# Antibody Fv substitutions against a DUF4387 domain protein

The target was a DUF4387 domain-containing protein from Thermoprotei.

Target sequence: MVKLYEVARVIRTKNAGPFKLTIDIFLNDVNSYMKLKSKLSKELIAKLYNIREELIEGIYFVDSVLGVKITIIKDVPSDDLRCTDVYGAQQHGPLIDLELD

Starting Fv, with each chain numbered sequentially: VH: QVQLVQSGGGLVQPGGSLRVSCAASGFTFTDYYMDWVRQAPGKGFEWVGRSRAKFADYTTEYAASVRGRFTISRHTSEDLLYLELNTVKTEDTAVYFCARVYPGTGGELRFTSENDIWGQGTMVTVSS VL: DIQMTQSPSSVSASVGDRVIITCRASQGINNLLAWYQQKPGRAPRLLIYDASTLQSGVPSRFSGRGSGTEFTLTINSLQPEDFATYYCQQYFSSRTTFGGGTKVEIK

This is the structural model for those sequences.
Amino acid sequence: MVKLYEVARVIRTKNAGPFKLTIDIFLNDVNSYMKLKSKLSKELIAKLYNIREELIEGIYFVDSVLGVKITIIKDVPSDDLRCTDVYGAQQHGPLIDLELD
Amino acid sequence: QVQLVQSGGGLVQPGGSLRVSCAASGFTFTDYYMDWVRQAPGKGFEWVGRSRAKFADYTTEYAASVRGRFTISRHTSEDLLYLELNTVKTEDTAVYFCARVYPGTGGELRFTSENDIWGQGTMVTVSS
Amino acid sequence: DIQMTQSPSSVSASVGDRVIITCRASQGINNLLAWYQQKPGRAPRLLIYDASTLQSGVPSRFSGRGSGTEFTLTINSLQPEDFATYYCQQYFSSRTTFGGGTKVEIK
């Protein structure tokens, strides 16, 4: 079993205005990048974050830097994303343990 | 005052075993990846292996040259990092350094990064 | 593994000279490169990380440049305390690797 933290170089999270969160992931090598690219979907991300799939605005792949950008819309009323660890650096937690195999 | 203070080392025969220790102070030890890096006499540096941080359950990664023979572990309540050298060979003769991996700041978490703090080094000599 | 090649292997220079050390990677590593200084019998000291960012406490006569596969460390106005061996390190891959070193000798 290969975890994302084993094959990623860095995860970055930022608030993009008051209602959006962006998550950037950069991978160590092309093989791991291609595995992640083939596995990521809005459905998967929604399941990991325990949110409605419609809150996933987009997933953008940048092959030249082996990078992925995920944009999530923040739904303030009664959203599971609003648990105690919903802010900046801690919002990448559900992705760290993602299994690629 | 962030520092890494090493102990252990010395002379060991081929096929033998030895443990090198690294004591951390001045920072939250469990939050940092930690590397072991060695330098053979008159040579450059070779990465030996890594202990990941608490979020990754302190899982380890090894260079091919030592995989299956060396073990990295932690005593987390004492802020100690260990390197156990087993089934040693003469080519394992080197100064062994522990080194902290910089984790990033703010909304960034780096899983690969530079070594910002180094221990003083411990000489291990493998000789008949 | 990513191979790191340093040049020159050694250089002799006078106090006040400008010294340039080159590190080349066998594949692109973005800016994920550090420079270290090591004096005999000592642990290495981080000088520069992310190719060009000076570590706290390091004199401004040190600077780094480069991205991709070619990187340089420059010492502007060499001082007697700069006698040392300098190493580059890539951390683009989790299997981090180091250059072979450049020994700087003061005439």

Every structure and outcome here came from computational prediction, and none was measured in a lab.

## 1. Light-chain p.Leu32Lys

Predicted affinity fell with light-chain p.Leu32Lys, so the starting design remained the current lead. Leu32, in CDR-L1, had only grazed target Arg9, and lysine made no lasting target contact. Heavy-chain Thr112 gained packing against Arg9, but the net result was still a loss. A positive charge near an arginine may have been unfavorable in this setting.

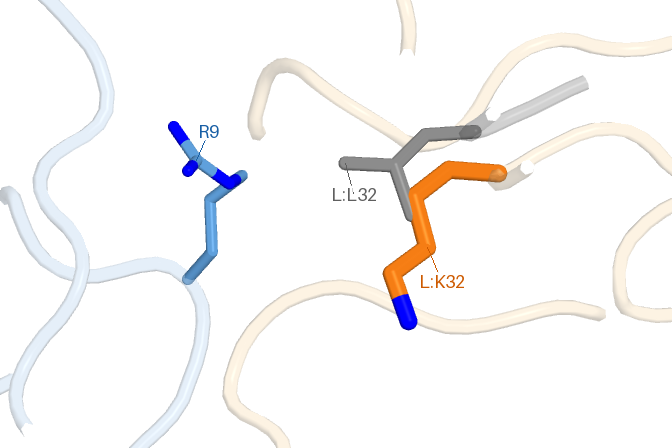
Light-chain p.Leu32Lys beside target Arg9, with the old side chain in gray, the new one in orange and the target in blue. Here and below, any dashes link polar atoms that lie close in one sampled model; only those that persist from model to model count as bonds in the text.

## 2. Heavy-chain p.Glu108Phe/p.Phe111Glu

Heavy-chain p.Glu108Phe/p.Phe111Glu sharply decreased predicted affinity and was dropped. Both CDR-H3 residues had lain along a target strand. Glu108 packed against target Val10 and Arg12 and formed a salt bridge with the latter. Phe111 contacted target Tyr5, Ala8, Arg9, Val10 and Ile11, with a backbone hydrogen bond to Arg9.

The variant could not be placed reliably on the target. Losing the salt bridge or putting a carboxylate in a largely nonpolar site could each explain that.

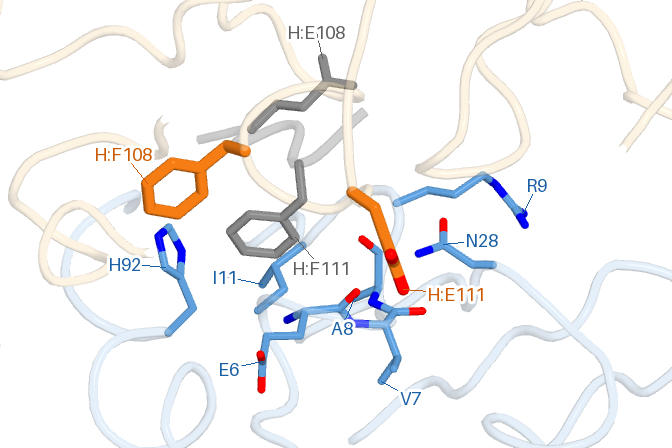
Heavy-chain p.Glu108Phe/p.Phe111Glu overlaid on the earlier design's pose, with target residues including Ala8, Arg9 and Ile11.

## 3. Heavy-chain p.Arg52Pro

With heavy-chain p.Arg52Pro, predicted affinity fell steeply, and the current lead stood. Arg52, in CDR-H2, had rested against Tyr5 on a target helix, whereas the proline variant had no trustworthy binding pose. Proline lacks arginine's reach and charge and also constrains the backbone, so several causes were possible.

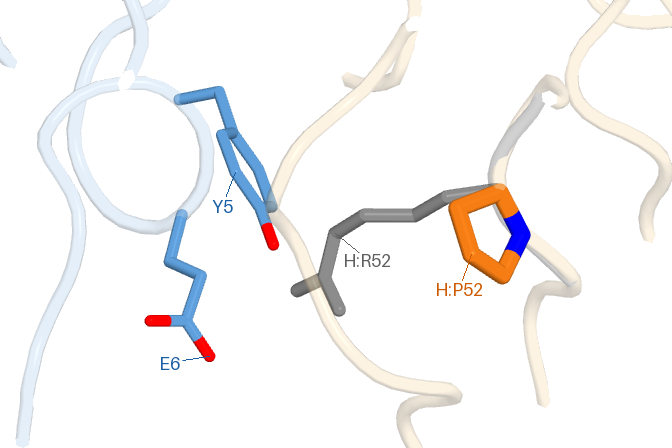
Heavy-chain p.Arg52Pro overlaid on the earlier design's pose, near target Tyr5 and Glu6.

## 4. Heavy-chain p.Phe55Tyr

Heavy-chain p.Phe55Tyr left predicted affinity about the same and was not adopted. Phe55, also in CDR-H2, had packed against two helical target residues, Tyr5 and Ile96. Tyrosine kept the Ile96 contact but lost the one with Tyr5. The retained aromatic ring apparently sufficed, and the hydroxyl brought no net benefit.

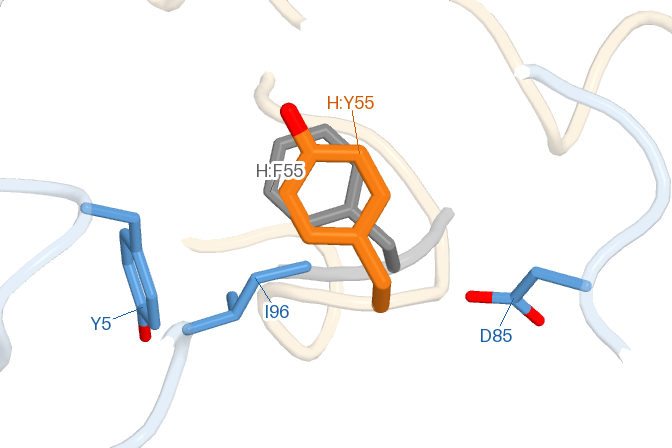
Heavy-chain p.Phe55Tyr with target Tyr5, Asp85 and Ile96.

## 5. Heavy-chain p.Tyr33Leu

A large decrease in predicted affinity followed heavy-chain p.Tyr33Leu, which was discarded. Tyr33, in CDR-H1, had made only glancing contact with target Tyr5, yet leucine left the complex without a dependable pose. So small a contact did not explain the result. The tyrosine may have supported neighboring binder loops.

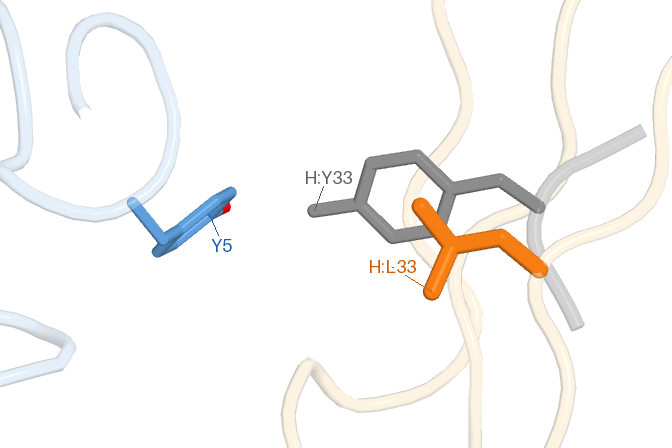
Heavy-chain p.Tyr33Leu near target Tyr5.

## 6. Heavy-chain p.Phe55Ile

Predicted affinity fell a long way with heavy-chain p.Phe55Ile, leaving the current lead in place. Where phenylalanine had met target Tyr5 and Ile96, isoleucine gave no convincing binding arrangement. Since tyrosine was tolerated here, the site seemed to need more than hydrophobicity, probably the length and flat face of a ring.

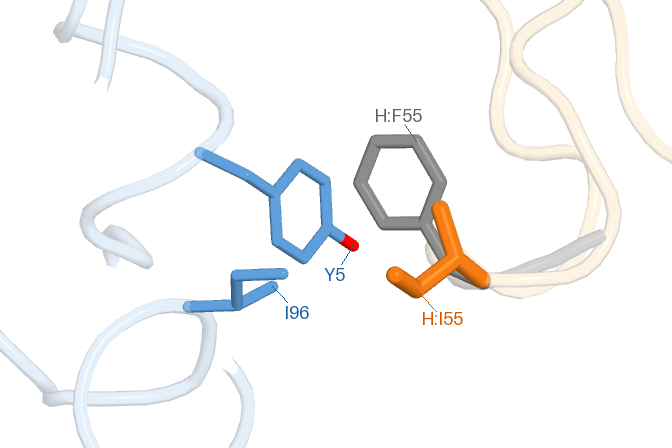
Heavy-chain p.Phe55Ile with target Tyr5 and Ile96.

## 7. Heavy-chain p.Arg52Gly

Heavy-chain p.Arg52Gly caused a large fall in predicted affinity and was rejected. It removed the side chain that had packed on target Tyr5, and the binding pose became uncertain. Flexible glycine fared as poorly as rigid proline, which pointed to the missing arginine as the shared cause.

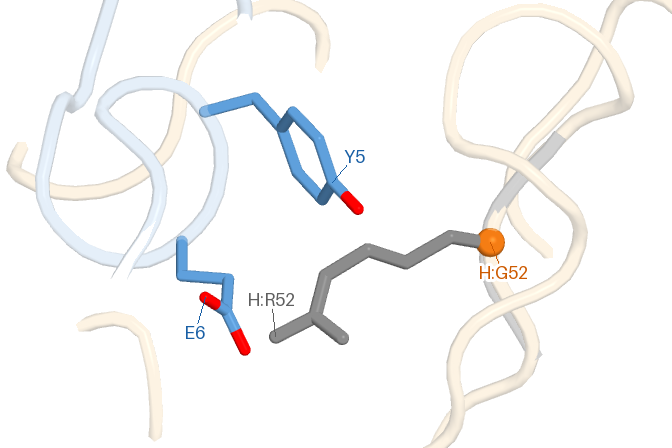
Heavy-chain p.Arg52Gly overlaid on the earlier design's pose, beside target Tyr5 and Glu6.

## 8. Heavy-chain p.Arg52Met

For heavy-chain p.Arg52Met, predicted affinity decreased sharply, so arginine stayed. Methionine is long and flexible, but no reliable pose emerged to replace the packing on target Tyr5. Together with proline and glycine, this suggested that the guanidinium group mattered, perhaps through its charge or its ability to stack on an aromatic ring.

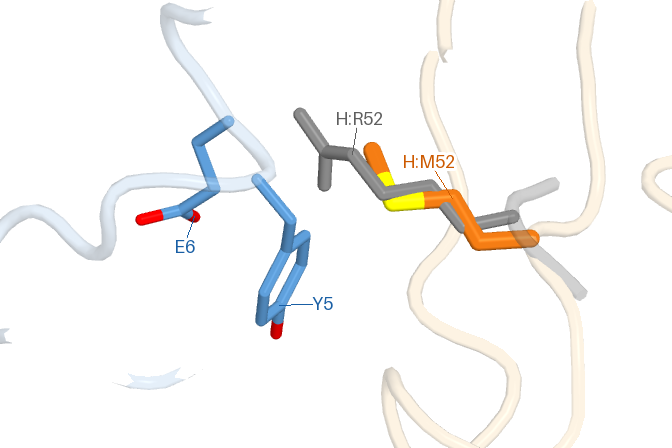
Heavy-chain p.Arg52Met near target Tyr5 and Glu6.

## 9. Heavy-chain p.Thr112Ile / light-chain p.Leu32Lys

Predicted affinity rose with heavy-chain p.Thr112Ile / light-chain p.Leu32Lys, and this variant became the current lead. In CDR-H3, Thr112 had made a backbone hydrogen bond with target Arg9. Isoleucine kept it and added packing against Arg9 and the target loop residue Asn28. Light-chain Lys32 only brushed Arg9, as leucine had.

Because the lysine alone had been unfavorable in variant 1, isoleucine was the likelier source of the gain, although the two may have cooperated. It retains threonine's strand-friendly β-branching while offering more nonpolar surface.

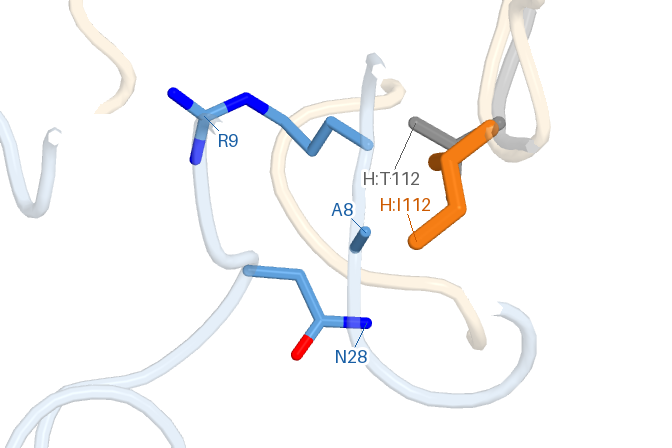
Heavy-chain p.Thr112Ile with target Ala8, Arg9 and Asn28.

## 10. Light-chain p.Ser94Ala

Predicted affinity was essentially unchanged by light-chain p.Ser94Ala, and the current lead kept its serine. This CDR-L3 residue had been in marginal contact with target Asn28, while alanine had no persistent target contact. The hydroxyl appeared to contribute little.

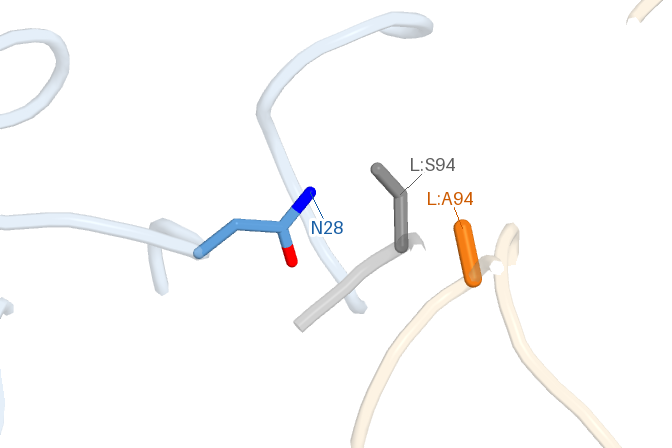
Light-chain p.Ser94Ala near target Asn28.

## 11. Heavy-chain p.Glu114Tyr / light-chain p.Asn30Ile

Heavy-chain p.Glu114Tyr / light-chain p.Asn30Ile increased predicted affinity, and both substitutions entered the current lead. Neither position, in CDR-H3 and CDR-L1 respectively, held a stable target contact before or after.

The differences appeared elsewhere. Heavy-chain Leu109 traded packing on target Ile96 for Ile11, and heavy-chain Phe111 picked up Ile96. The substitutions may have indirectly adjusted how CDR-H3 sat, but neither could be credited separately.

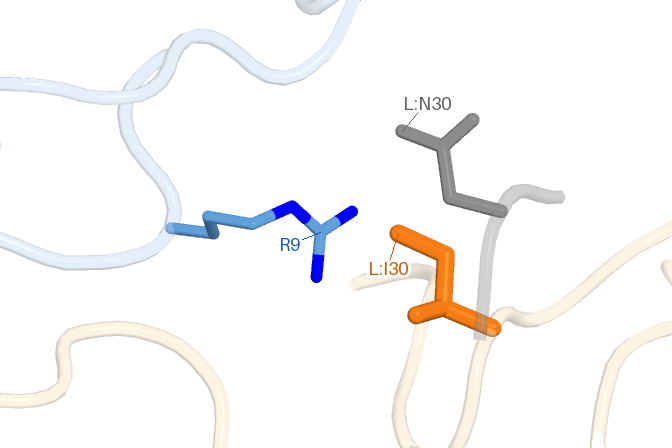
Light-chain p.Asn30Ile with target Arg9.

## 12. Heavy-chain p.Gly107Arg/p.Leu109Ser

Heavy-chain p.Gly107Arg/p.Leu109Ser produced a large decrease in predicted affinity and was not kept. Both CDR-H3 positions retained their backbone hydrogen bonds, 107 with target Thr13 and 109 with target Ile11. Leucine's packing on target Ile11 and His92 gave way to a serine that touched Tyr87 and hydrogen-bonded to Gln90 and His92. Heavy-chain Ile112 also regained packing on target Asn28.

The new polar contacts may have been poor compensation for leucine's nonpolar bulk. Alternatively, arginine may have strained a position suited to glycine, and the paired change could not distinguish these explanations.

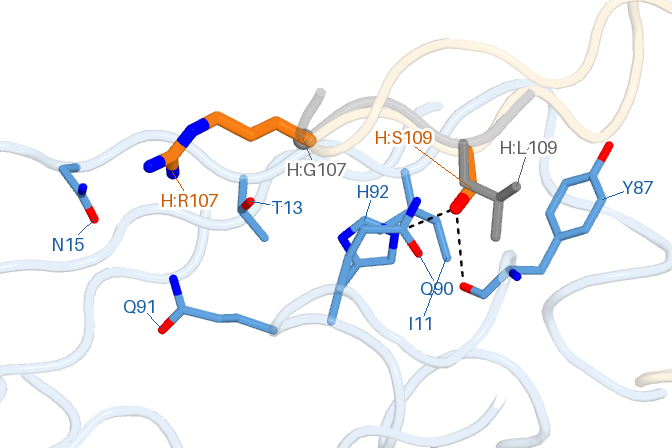
Heavy-chain p.Gly107Arg/p.Leu109Ser with target residues including Ile11, Thr13, Tyr87, Gln90 and His92.

## 13. Heavy-chain p.Phe55Trp/p.Phe111Arg

With heavy-chain p.Phe55Trp/p.Phe111Arg, predicted affinity fell heavily, and the current lead was retained. Both phenylalanines had contacted target Tyr5 and Ile96, and Phe111 also covered target Ala8 through Ile11. The variant yielded no credible pose. Tryptophan may have been too bulky, or arginine too polar for a site lined by valine and isoleucines.

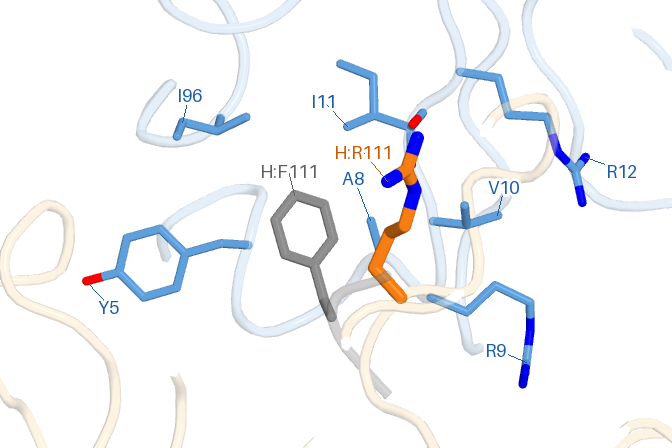
Heavy-chain p.Phe111Arg overlaid on the earlier design's pose, with target Tyr5, Ala8 through Arg12, and Ile96.

## 14. Heavy-chain p.Phe55Met/p.Phe111Glu

Predicted affinity decreased greatly for heavy-chain p.Phe55Met/p.Phe111Glu, which was set aside. Both rings facing target Tyr5 and Ile96 were gone, and the binder's placement was again unresolved. Every variant with a charge at 111 had fared badly, consistent with a hydrophobic anchor there. Each also carried a second substitution, so that remained an inference.

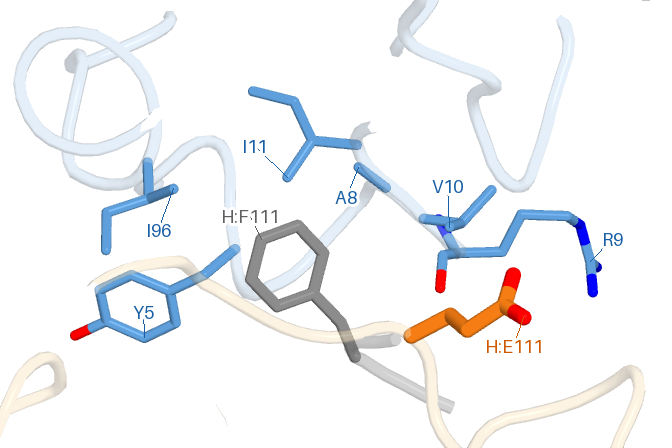
Heavy-chain p.Phe111Glu overlaid on the earlier design's pose, with target Tyr5, Ala8 through Ile11, and Ile96.

## 15. Heavy-chain p.Pro103Lys

Heavy-chain p.Pro103Lys brought a rise in predicted affinity and became the current lead. Neither proline nor lysine at this CDR-H3 position touched the target consistently, so contacts offered no explanation. Removing proline's backbone constraint might have helped the loop settle against the target strand.

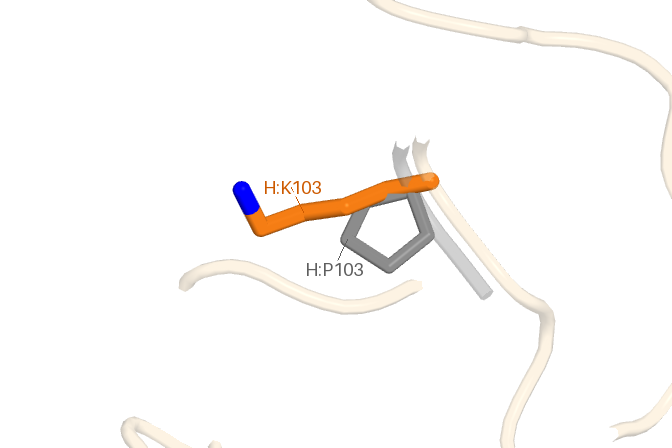
Heavy-chain p.Pro103Lys, with no target residue close enough to be drawn.

## 16. Light-chain p.Phe92Glu

Predicted affinity decreased with light-chain p.Phe92Glu, so phenylalanine stayed. In the current lead, this CDR-L3 residue packed on target Arg9 and hydrogen-bonded through its backbone to Arg9 and Asn28. Glutamate replaced those interactions with a salt bridge to Arg9. The charge pair was apparently worth less than the ring's packing and the backbone bonds together.

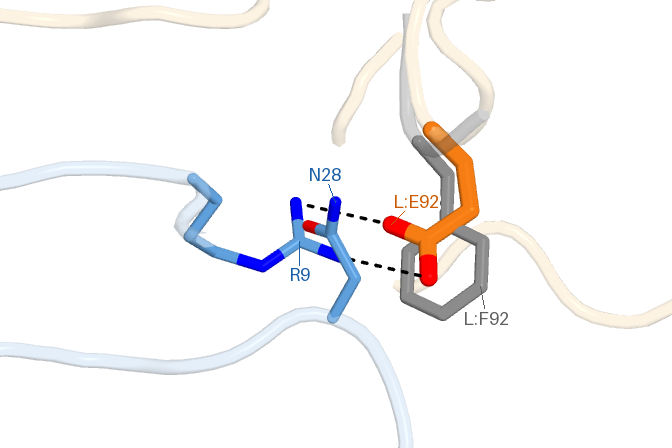
Light-chain p.Phe92Glu with target Arg9 and Asn28.

## The final design and what this target wants

Variant 15 was the best overall, with a confidently modelled interface and predicted affinity far above the start. It carried heavy-chain p.Pro103Lys/p.Thr112Ile/p.Glu114Tyr and light-chain p.Asn30Ile/p.Leu32Lys.

Final sequence: VH: QVQLVQSGGGLVQPGGSLRVSCAASGFTFTDYYMDWVRQAPGKGFEWVGRSRAKFADYTTEYAASVRGRFTISRHTSEDLLYLELNTVKTEDTAVYFCARVYKGTGGELRFISYNDIWGQGTMVTVSS VL: DIQMTQSPSSVSASVGDRVIITCRASQGIINKLAWYQQKPGRAPRLLIYDASTLQSGVPSRFSGRGSGTEFTLTINSLQPEDFATYYCQQYFSSRTTFGGGTKVEIK

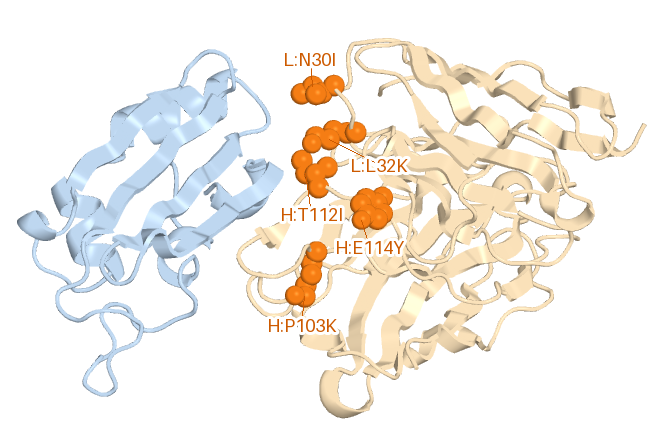
The whole final complex, with the target in pale blue, the binder in pale orange and side chains that differ from the start as orange spheres.

The predictions favored a CDR-H3 paired backbone to backbone with the target strand from Arg9 to Thr13, through heavy-chain Gly107, Leu109, Phe111 and Ile112. Along it, heavy-chain Glu108 supplied an acid for target Arg12, while the leucine, phenylalanine and isoleucine supplied nonpolar packing. Positions 107, 108, 109 and 111 were changed only in pairs, so their individual requirements were less certain.

Around target Tyr5 and Ile96, the predictions favored heavy-chain Arg52, Tyr33 and a phenylalanine or tyrosine at 55, with Ala56 alongside. Target Arg9 was further enclosed by light-chain Lys32, the Tyr91 backbone and Phe92, where a ring did better than an acid. Gains also came from residues off the contact surface, at heavy-chain 103 and from heavy-chain 114 and light-chain 30 changed together.

The predictions argued against replacing heavy-chain Arg52, exchanging the rings at heavy-chain 33 or 55 for aliphatic side chains, and trading interface packing for charged or polar groups, even when those formed a new hydrogen bond or salt bridge.